# Swaps in a minibinder against a HYExAFE family protein

The target is a HYExAFE family protein from the PVC group, or possibly one domain of it.

Target sequence: MTRRHIHYEAAFEDYLRSEGTAYVAVDEQRRAVFAGASVKSFDFLIYREPGETWLVDVKGRKFPYEIDRQKRYWENWLTDEDLAGLCRWETVFGRGFRSIVVFAYILLGSSNRQPTRHVHPFGDHYYAFMAIPADTYAAHARRRSSRWGTRSMPVRQFRSLAQPIQECGRQAPPHWSPAQTG

Starting binder sequence: WEKLLKKGIKDLDDPAKKDDAKQALKDALSAFYRKLFFRMLATGDLEEYKEKMARIDKPIQKLLEDLKNSDDIEKLKKQAKDLLKIMKELD

Computed backbone of the complex, before any changes:
């Protein structure tokens, strides 16, 4: 693993501290041994309101991602394994817990092309944090690569369903409500 | 978790409380999963966590499935009572 993966989680943790948000960071080395099934762990427990705790997995992406002189914005892919694991954690933890994917975008492009006005300085870069509930992502994502086991969402749909992390605590839109079966 | 599990078991006998009893059982099982998880975080004892999960994960998942798919109250109570014994041993 490179230092680049570490900086995305560190940037998000720095954001949480700057907001005074109550959280627990989960050690990366312990992920593979949680639960009786080999389920990848989440990165953070984030305490929102009474009776609402988030199980957060952070996914770092470049904004834009550049390959072969082409720039791609809003990369939002996930592996099937990561998504399934995060959804299972929501089930295991039960009522009051919601699994959330946070896309941590390192802003590498023009300052007038950013995913949101809510940017966070960390180190020599600015980051934007876009959050989406795991079950919402699972319901709308499409196969990206069967070979690599990844899913993604069309950018227009992702932008409509994901929110800047700063906007998530004031009121919950319908797709952000905890999934309830009982 | 223990008080809630016992309440769920007792309330399964009352048809008017059946849904609440099933939810109490589910909530108690989740609370036990969380207790083991947070204990592992606090102690750093991964091997103890793995050993305990290996003993209870499948029985818990079986009860959760049967709570969803079965109306056999005596079967559900027996499963929950058997699981209570194991969980107390592991706690």
């Amino acid at each position: 693993m490179t230092r680049r993966h570490i900086h995305y989680e560190a940037a998000f943790e720095d954001y949480l501290r700057s907001e005074g948000t109550a959280y627990v960071a989960v050690d990366e080395q312990r992920r593979a041994v949680f639960a009786g099934a080999s389920v990848k762990s989440f990165d953070f427990l984030i305490y929102r309101e009474p009776g609402e705790t988030w199980l957060v997995d952070v996914k770092g992406r470049k904004f834009p991602y550049e390959i072969d002189r082409q720039k791609r914005y809003w990369e939002n892919w996930l592996t099937d394994e990561d998504l399934a694991g995060l959804c299972r954690w929501e089930t295991v933890f039960g009522r009051g817990f919601r699994s959330i994917v946070v896309f941590a975008y390192i802003l590498l492009g023009s300052s007038n092309r950013q995913p949101t006005r809510h940017v966070h300085p960390f180190g020599d870069h600015y980051y934007a944090f876009m959050a989406i509930p795991a079950d919402t992502y699972a319901a709308h994502a499409r196969r990206r690569s069967s070979r690599w086991g990844t899913r993604s969402m069309p950018v227009r749909q992702f932008r409509s369903l994901a929110q800047p992390i700063q906007e998530c605590g004031r009121q919950a839109p319908p797709h952000w409500s905890p999934a309830q079966t009982g | 978790w223990e008080k809630l599990l016992k309440k769920g078991i007792k309330d399964l006998d009352d048809p008017a409380k059946k849904d609440d009893a099933k939810q109490a059982l589910k909530d108690a099982l989740s609370a036990f999963y969380r207790k083991l998880f947070f204990r592992m975080l606090a102690t750093g004892d991964l091997e103890e966590y793995k050993e305990k999960m290996a003993r209870i994960d499948k029985p818990i998942q079986k009860l959760l499935e049967d709570l969803k798919n079965s109306d056999d109250i005596e079967k559900l109570k027996k499963q929950a009572k058997d699981l209570l014994k194991i969980m107390k041993e592991l706690d």

All structures and binding outcomes here are computed predictions, not measurements.

## Asp27Leu/Arg34Met

With Asp27Leu/Arg34Met, the binder's predicted hold on the target loosens sharply. In the starting design, the initial template, binder Asp27 on helix 2 forms a salt bridge with target Arg95. Binder Arg34 hydrogen-bonds to the backbone of target Phe93 and lies against Phe93 and Phe97. Both replacements are nonpolar, and the variant cannot be placed reliably, so neither swap can be singled out.

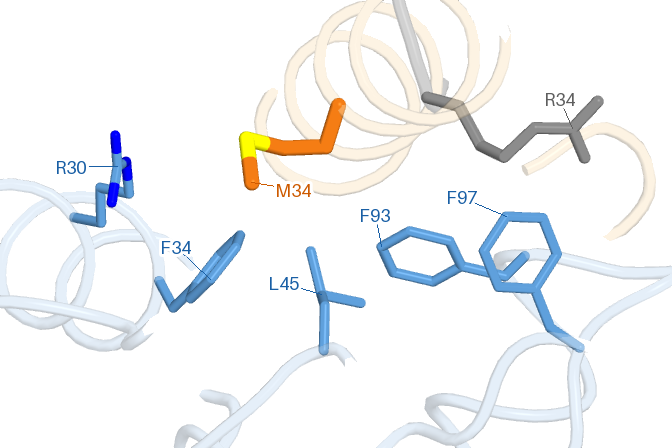
Arg34Met near target Leu45, Phe93 and Phe97, with the old side chain gray, the new one orange and target residues blue. In every panel, a dashed line is a polar contact in that particular model; the discussion ignores those that don't recur across predictions.

## Phe37Arg

Phe37Arg greatly weakens predicted affinity. Binder Phe37, on helix 2, sits among target Phe34, Phe42, Trp89 and Phe93. No dependable binding arrangement emerges with arginine, plausibly because burying a charge in this aromatic cluster is costly.

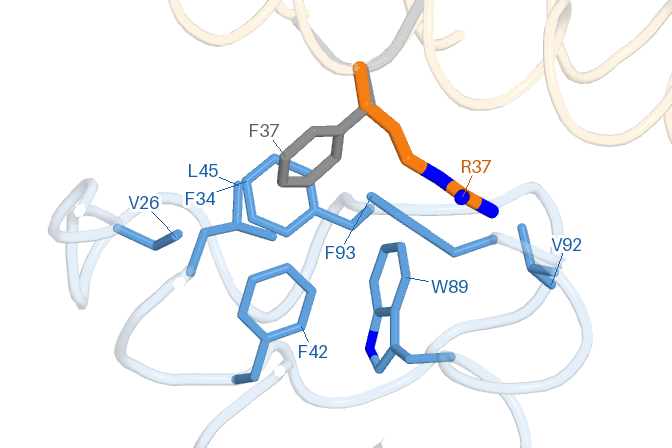
Phe37Arg, overlaid on the template's pose, among target Phe34, Phe42, Trp89 and Phe93.

## Ser30Tyr

Predicted affinity for Ser30Tyr is severely compromised. Binder Ser30, on helix 2, hydrogen-bonds to the backbone of target Val92. A tyrosine ring may be too large for such a close approach, though the variant's placement is too uncertain to show this.

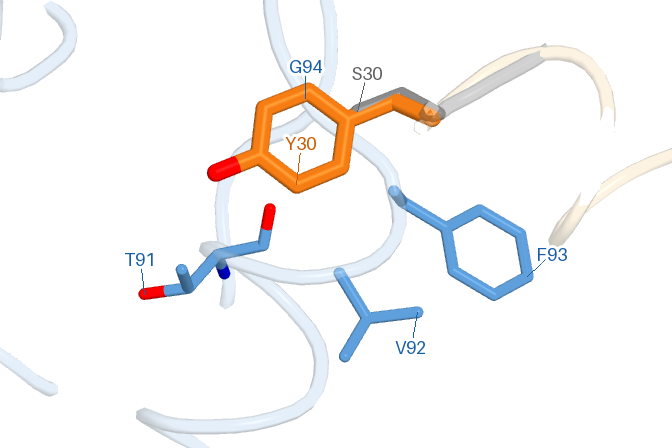
Ser30Tyr, overlaid on the template's pose, beside target Thr91, Val92, Phe93 and Gly94.

## Arg34Asn

The expected effect of Arg34Asn is much weaker binding. The modelled complex is unreliable, but a short, neutral asparagine probably cannot both reach the backbone of target Phe93 and cover Phe93 and Phe97 as arginine does. Losing binder Arg34 is costly even with Asp27 intact.

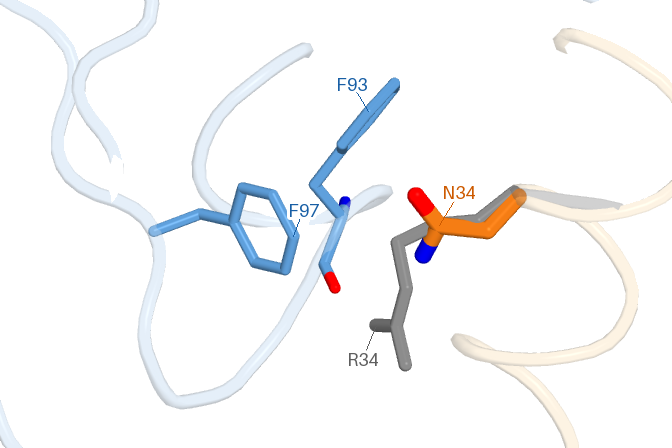
Arg34Asn, overlaid on the template's pose, with target Phe93 and Phe97.

## Phe38Lys

Phe38Lys is flagged as probably far looser than the template in the prediction. Binder Phe38, on helix 2, rests against target Leu45 and Phe93. Lysine brings a charge to this hydrophobic patch, which may explain why the variant finds no convincing fit.

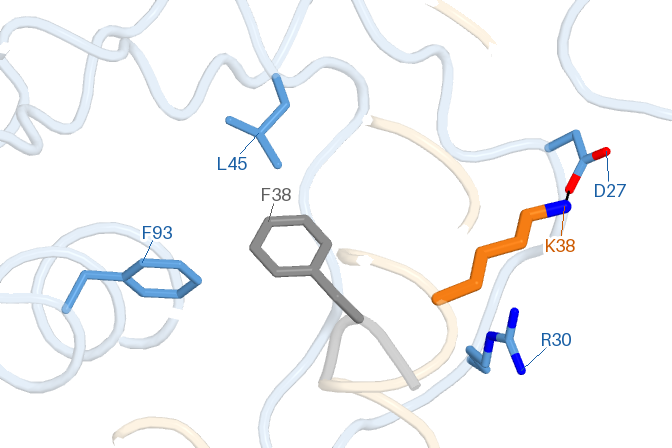
Phe38Lys with target Asp27, Arg30, Leu45 and Phe93.

## Asp27Asn/Phe37Leu

With Asp27Asn/Phe37Leu, the modelled hold loosens greatly. Asparagine lacks the charge that pairs with target Arg95, and leucine offers the target's aromatic cluster less surface than phenylalanine. Either loss could matter, and no trustworthy complex is available to separate them.

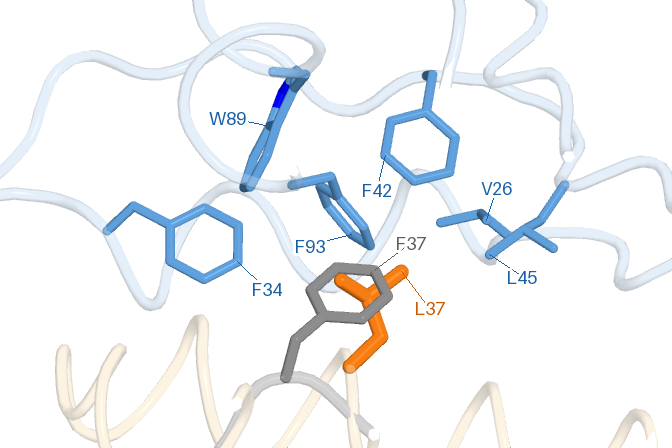
Phe37Leu among target Phe34, Phe42, Trp89 and Phe93.

## Arg34Gly/Phe38Ile

Arg34Gly/Phe38Ile sharply weakens computed affinity. Both original binder residues touch target Phe93, and without them the binding position is unresolved. Glycine removes a side chain and may destabilize helix 2, while isoleucine replaces a flat ring with a branched shape. The starting design remains the template.

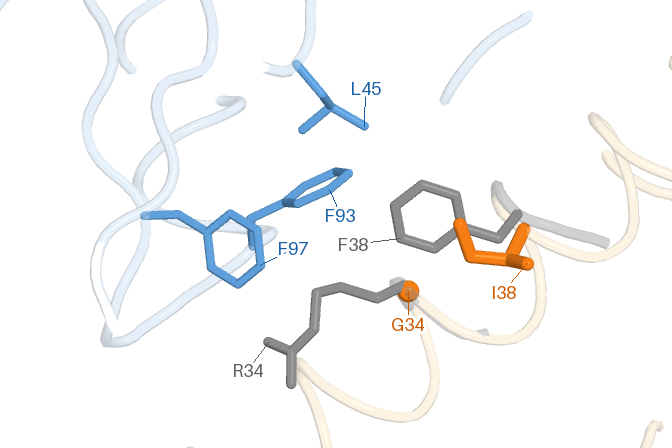
Arg34Gly/Phe38Ile, overlaid on the template's pose, with target Leu45, Phe93 and Phe97.

## Gln61Met/Leu64Met

Predicted affinity for Gln61Met/Leu64Met is improved. On binder helix 3, Gln61 only grazes target Arg88, and Leu64 has no consistent target contact. Afterwards, binder Met61 lies against target Arg88 and Val92, and binder Met64 against target Thr91 and Val92. These flexible, nonpolar side chains appear to extend the interface along the target helix, although their separate contributions are unknown. Both swaps enter the template.

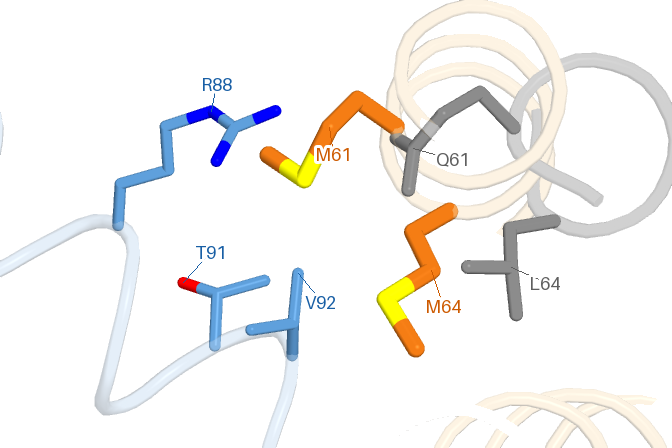
Gln61Met/Leu64Met with target Arg88, Thr91 and Val92.

## Tyr33Met

The expected effect of Tyr33Met is far weaker binding. In the new template, binder Tyr33 on helix 2 contacts target Trp89, Val92 and Phe93. Methionine keeps only Val92, suggesting that the broad ring is needed to engage the two aromatic residues.

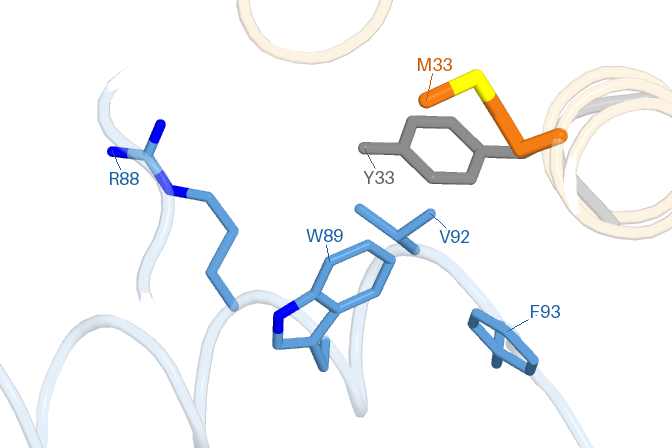
Tyr33Met with target Arg88, Trp89, Val92 and Phe93.

## Lys50Tyr

Lys50Tyr is flagged as probably looser than the template, as modelled. Binder Lys50, on helix 3, brushes target Val33 and Gly36, whereas tyrosine settles against target Ala37. These contacts do not explain the decline.

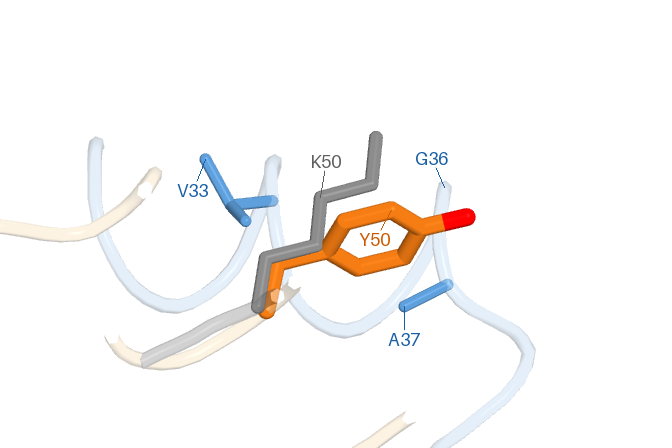
Lys50Tyr with target Val33, Gly36 and Ala37.

## Phe38Tyr

With Phe38Tyr, the predicted hold is about unchanged. The binder's ring stays against target Phe93 but loses target Leu45. Retaining an uncharged aromatic ring may be why tyrosine is tolerated where lysine is not. The template keeps Phe38.

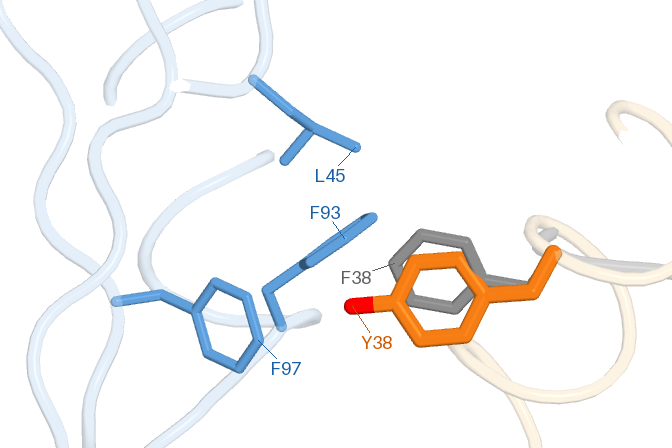
Phe38Tyr with target Leu45, Phe93 and Phe97.

## Asp27Gln

Asp27Gln weakens predicted affinity. The salt bridge to target Arg95 gives way to a glancing contact, which points to the value of the negative charge. Elsewhere, binder Gln23 loses target Arg95, and binder Met64 loses target Thr91.

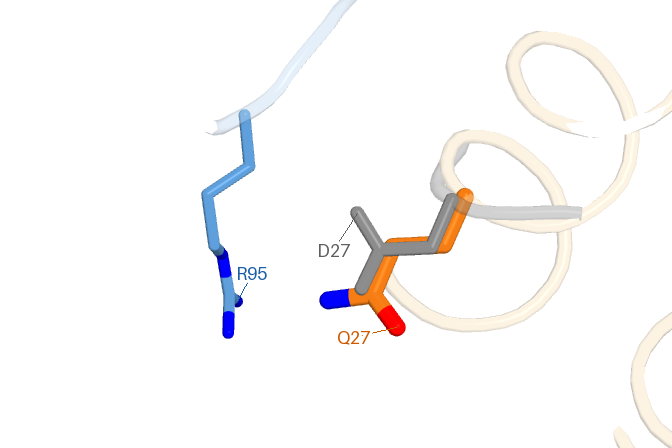
Asp27Gln with target Arg95.

## Ser30Asn/Leu46Val

Computed affinity for Ser30Asn/Leu46Val is compromised. Binder Asn30 keeps serine's hydrogen bond to the target Val92 backbone and its contact with Phe93, adding a bond to the Thr91 backbone and a contact with Gly94. On helix 3, binder Val46 touches target Arg30 and Val33, as leucine does.

However, binder Met61 and Met64 both lose target Val92, and Met64 also loses target Thr91. That lost packing may outweigh the extra hydrogen bond, though neither swap is isolated.

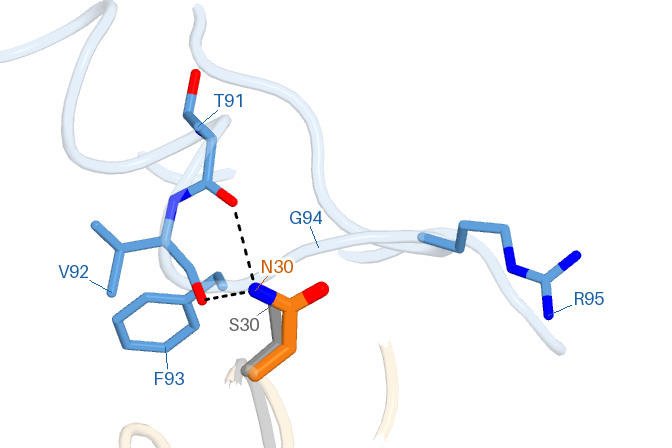
Ser30Asn with target Thr91, Val92, Phe93 and Gly94.

## Leu46Val/Met64Lys

The expected effect of Leu46Val/Met64Lys is weaker binding. Binder Val46 keeps target Arg30 but loses Val33. Binder Lys64 trades methionine's packing against target Thr91 and Val92 for a hydrogen bond to the Thr91 backbone.

Other contacts shift too: target Phe34 loses binder Phe37 and Met40 and gains binder Met53, while binder Phe37 meets target Val26 and binder Tyr49 meets target Ala32. The pair may seat the binder less favorably.

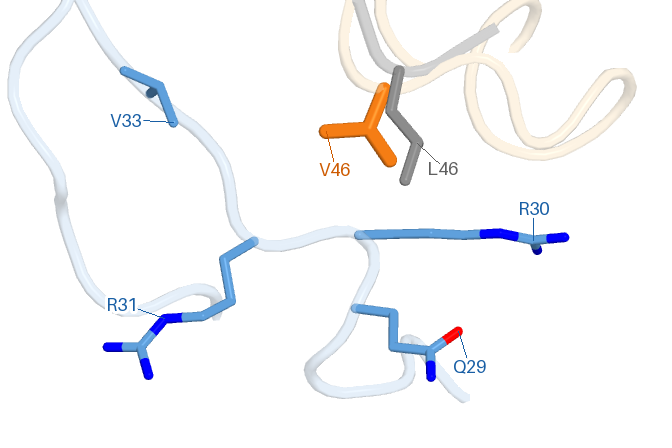
Leu46Val with target Gln29, Arg30, Arg31 and Val33.

## Asp27Trp

The prediction flags Asp27Trp as probably much looser than the template. Tryptophan leans against target Arg95 without a salt bridge, and binder Gln23 again loses that arginine. As with glutamine, a neutral side chain seems a poor substitute for the charge pair, and bulk may add to the cost.

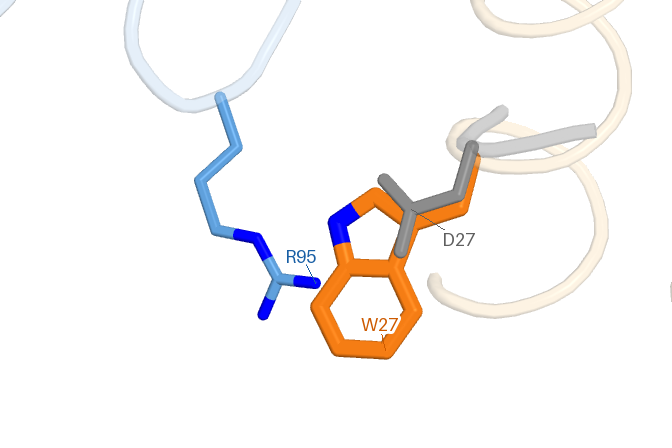
Asp27Trp with target Arg95.

## Ser30Asp/Arg34Lys

With Ser30Asp/Arg34Lys, the modelled hold loosens drastically. Binder Ser30 and Arg34 hydrogen-bond to the target backbone at Val92 and Phe93, respectively. Charged aspartate cannot donate a hydrogen bond as serine can, and lysine lacks arginine's flat guanidinium group. Either could contribute, but the variant's orientation is too doubtful to read new contacts.

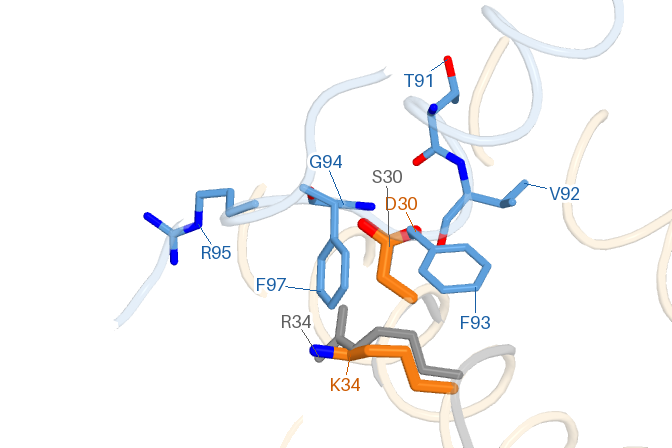
Ser30Asp/Arg34Lys, overlaid on the template's pose, with target Val92, Phe93 and Phe97.

## Lys50Met

Lys50Met weakens computed affinity. Methionine contacts target Phe34 in place of lysine's faint contacts with Val33 and Gly36. Both neutral replacements at binder position 50 gain packing yet fare worse, so lysine's charge may help in a way the contacts do not show.

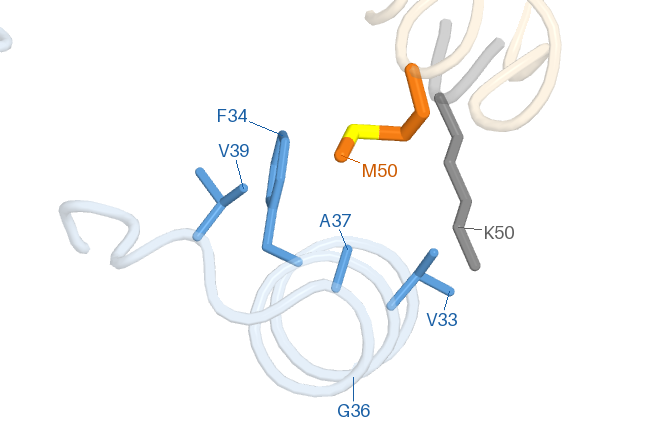
Lys50Met with target Val33, Phe34 and Gly36.

## Met53Phe

Predicted affinity for Met53Phe is improved. Binder Met53, on helix 3, has no lasting target contact, whereas phenylalanine sits against target Val33 and Phe34. Its rigid ring plausibly fills out this hydrophobic patch.

Binder Met40 and loop residue Thr43 also gain backbone hydrogen bonds to target Arg30, and Met40 reaches target Val33. Binder Gln23 loses target Arg95, and binder Phe38 loses target Phe93. The swap enters the template.

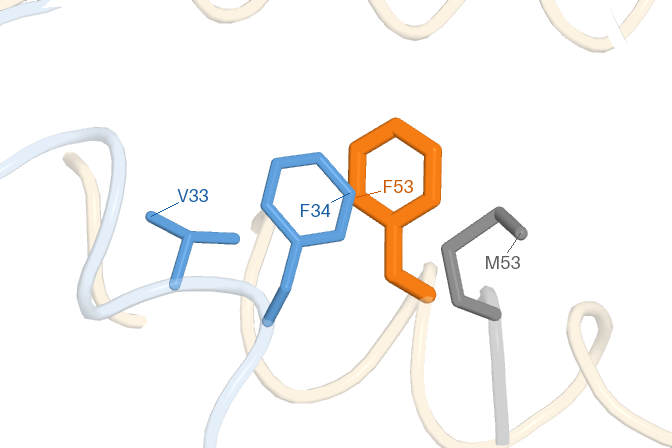
Met53Phe with target Val33 and Phe34.

## Met53Phe/Gln61Met/Leu64Met together

The best design overall carries Met53Phe/Gln61Met/Leu64Met, all on helix 3. It is predicted to bind far better than the starting design, with a confidently modelled interface.

Final binder sequence: WEKLLKKGIKDLDDPAKKDDAKQALKDALSAFYRKLFFRMLATGDLEEYKEKFARIDKPIMKLMEDLKNSDDIEKLKKQAKDLLKIMKELD

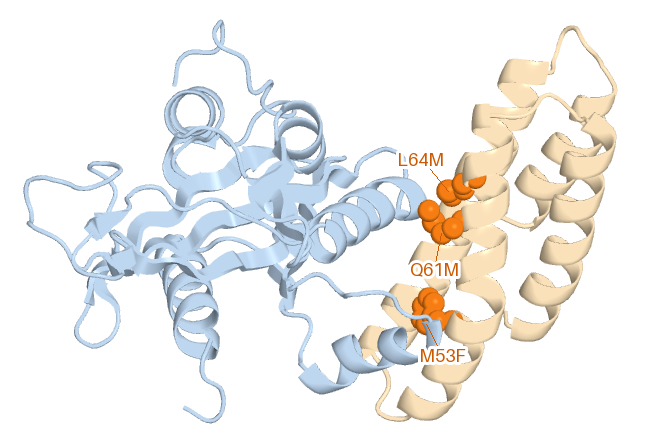
The final complex, with the target pale blue, the binder pale orange and the Met53Phe/Gln61Met/Leu64Met side chains as orange spheres.

## What this target wants from a binder

The predictions favor preserving the core of binder helix 2. That means an acidic Asp27 for target Arg95, a small hydrogen-bonding Ser30 for the target Val92 backbone, and Arg34 for target Phe93 and Phe97. Aromatic rings at binder positions 33, 37 and 38 cover the target's hydrophobic surface, with tyrosine tolerated at 38.

On binder helix 3, they favor nonpolar packing: Phe53 against target Val33 and Phe34, and the Met61 and Met64 pair against target Thr91 and Val92. Binder Lys50 is best retained, as is Leu46, though the latter is changed only alongside other swaps. Binder Asp57 forms a salt bridge with target Arg88, and the backbone of binder Met40, Leu41 and Thr43 holds target Arg30, but no swap tests these positions.

The predictions disfavor neutralizing binder position 27 or 50, adding bulk at 30, removing the ring at 33, shortening Arg34, and placing a positive charge at 37 or 38. They favor added contacts that leave the existing salt bridges and most of the hydrophobic packing intact.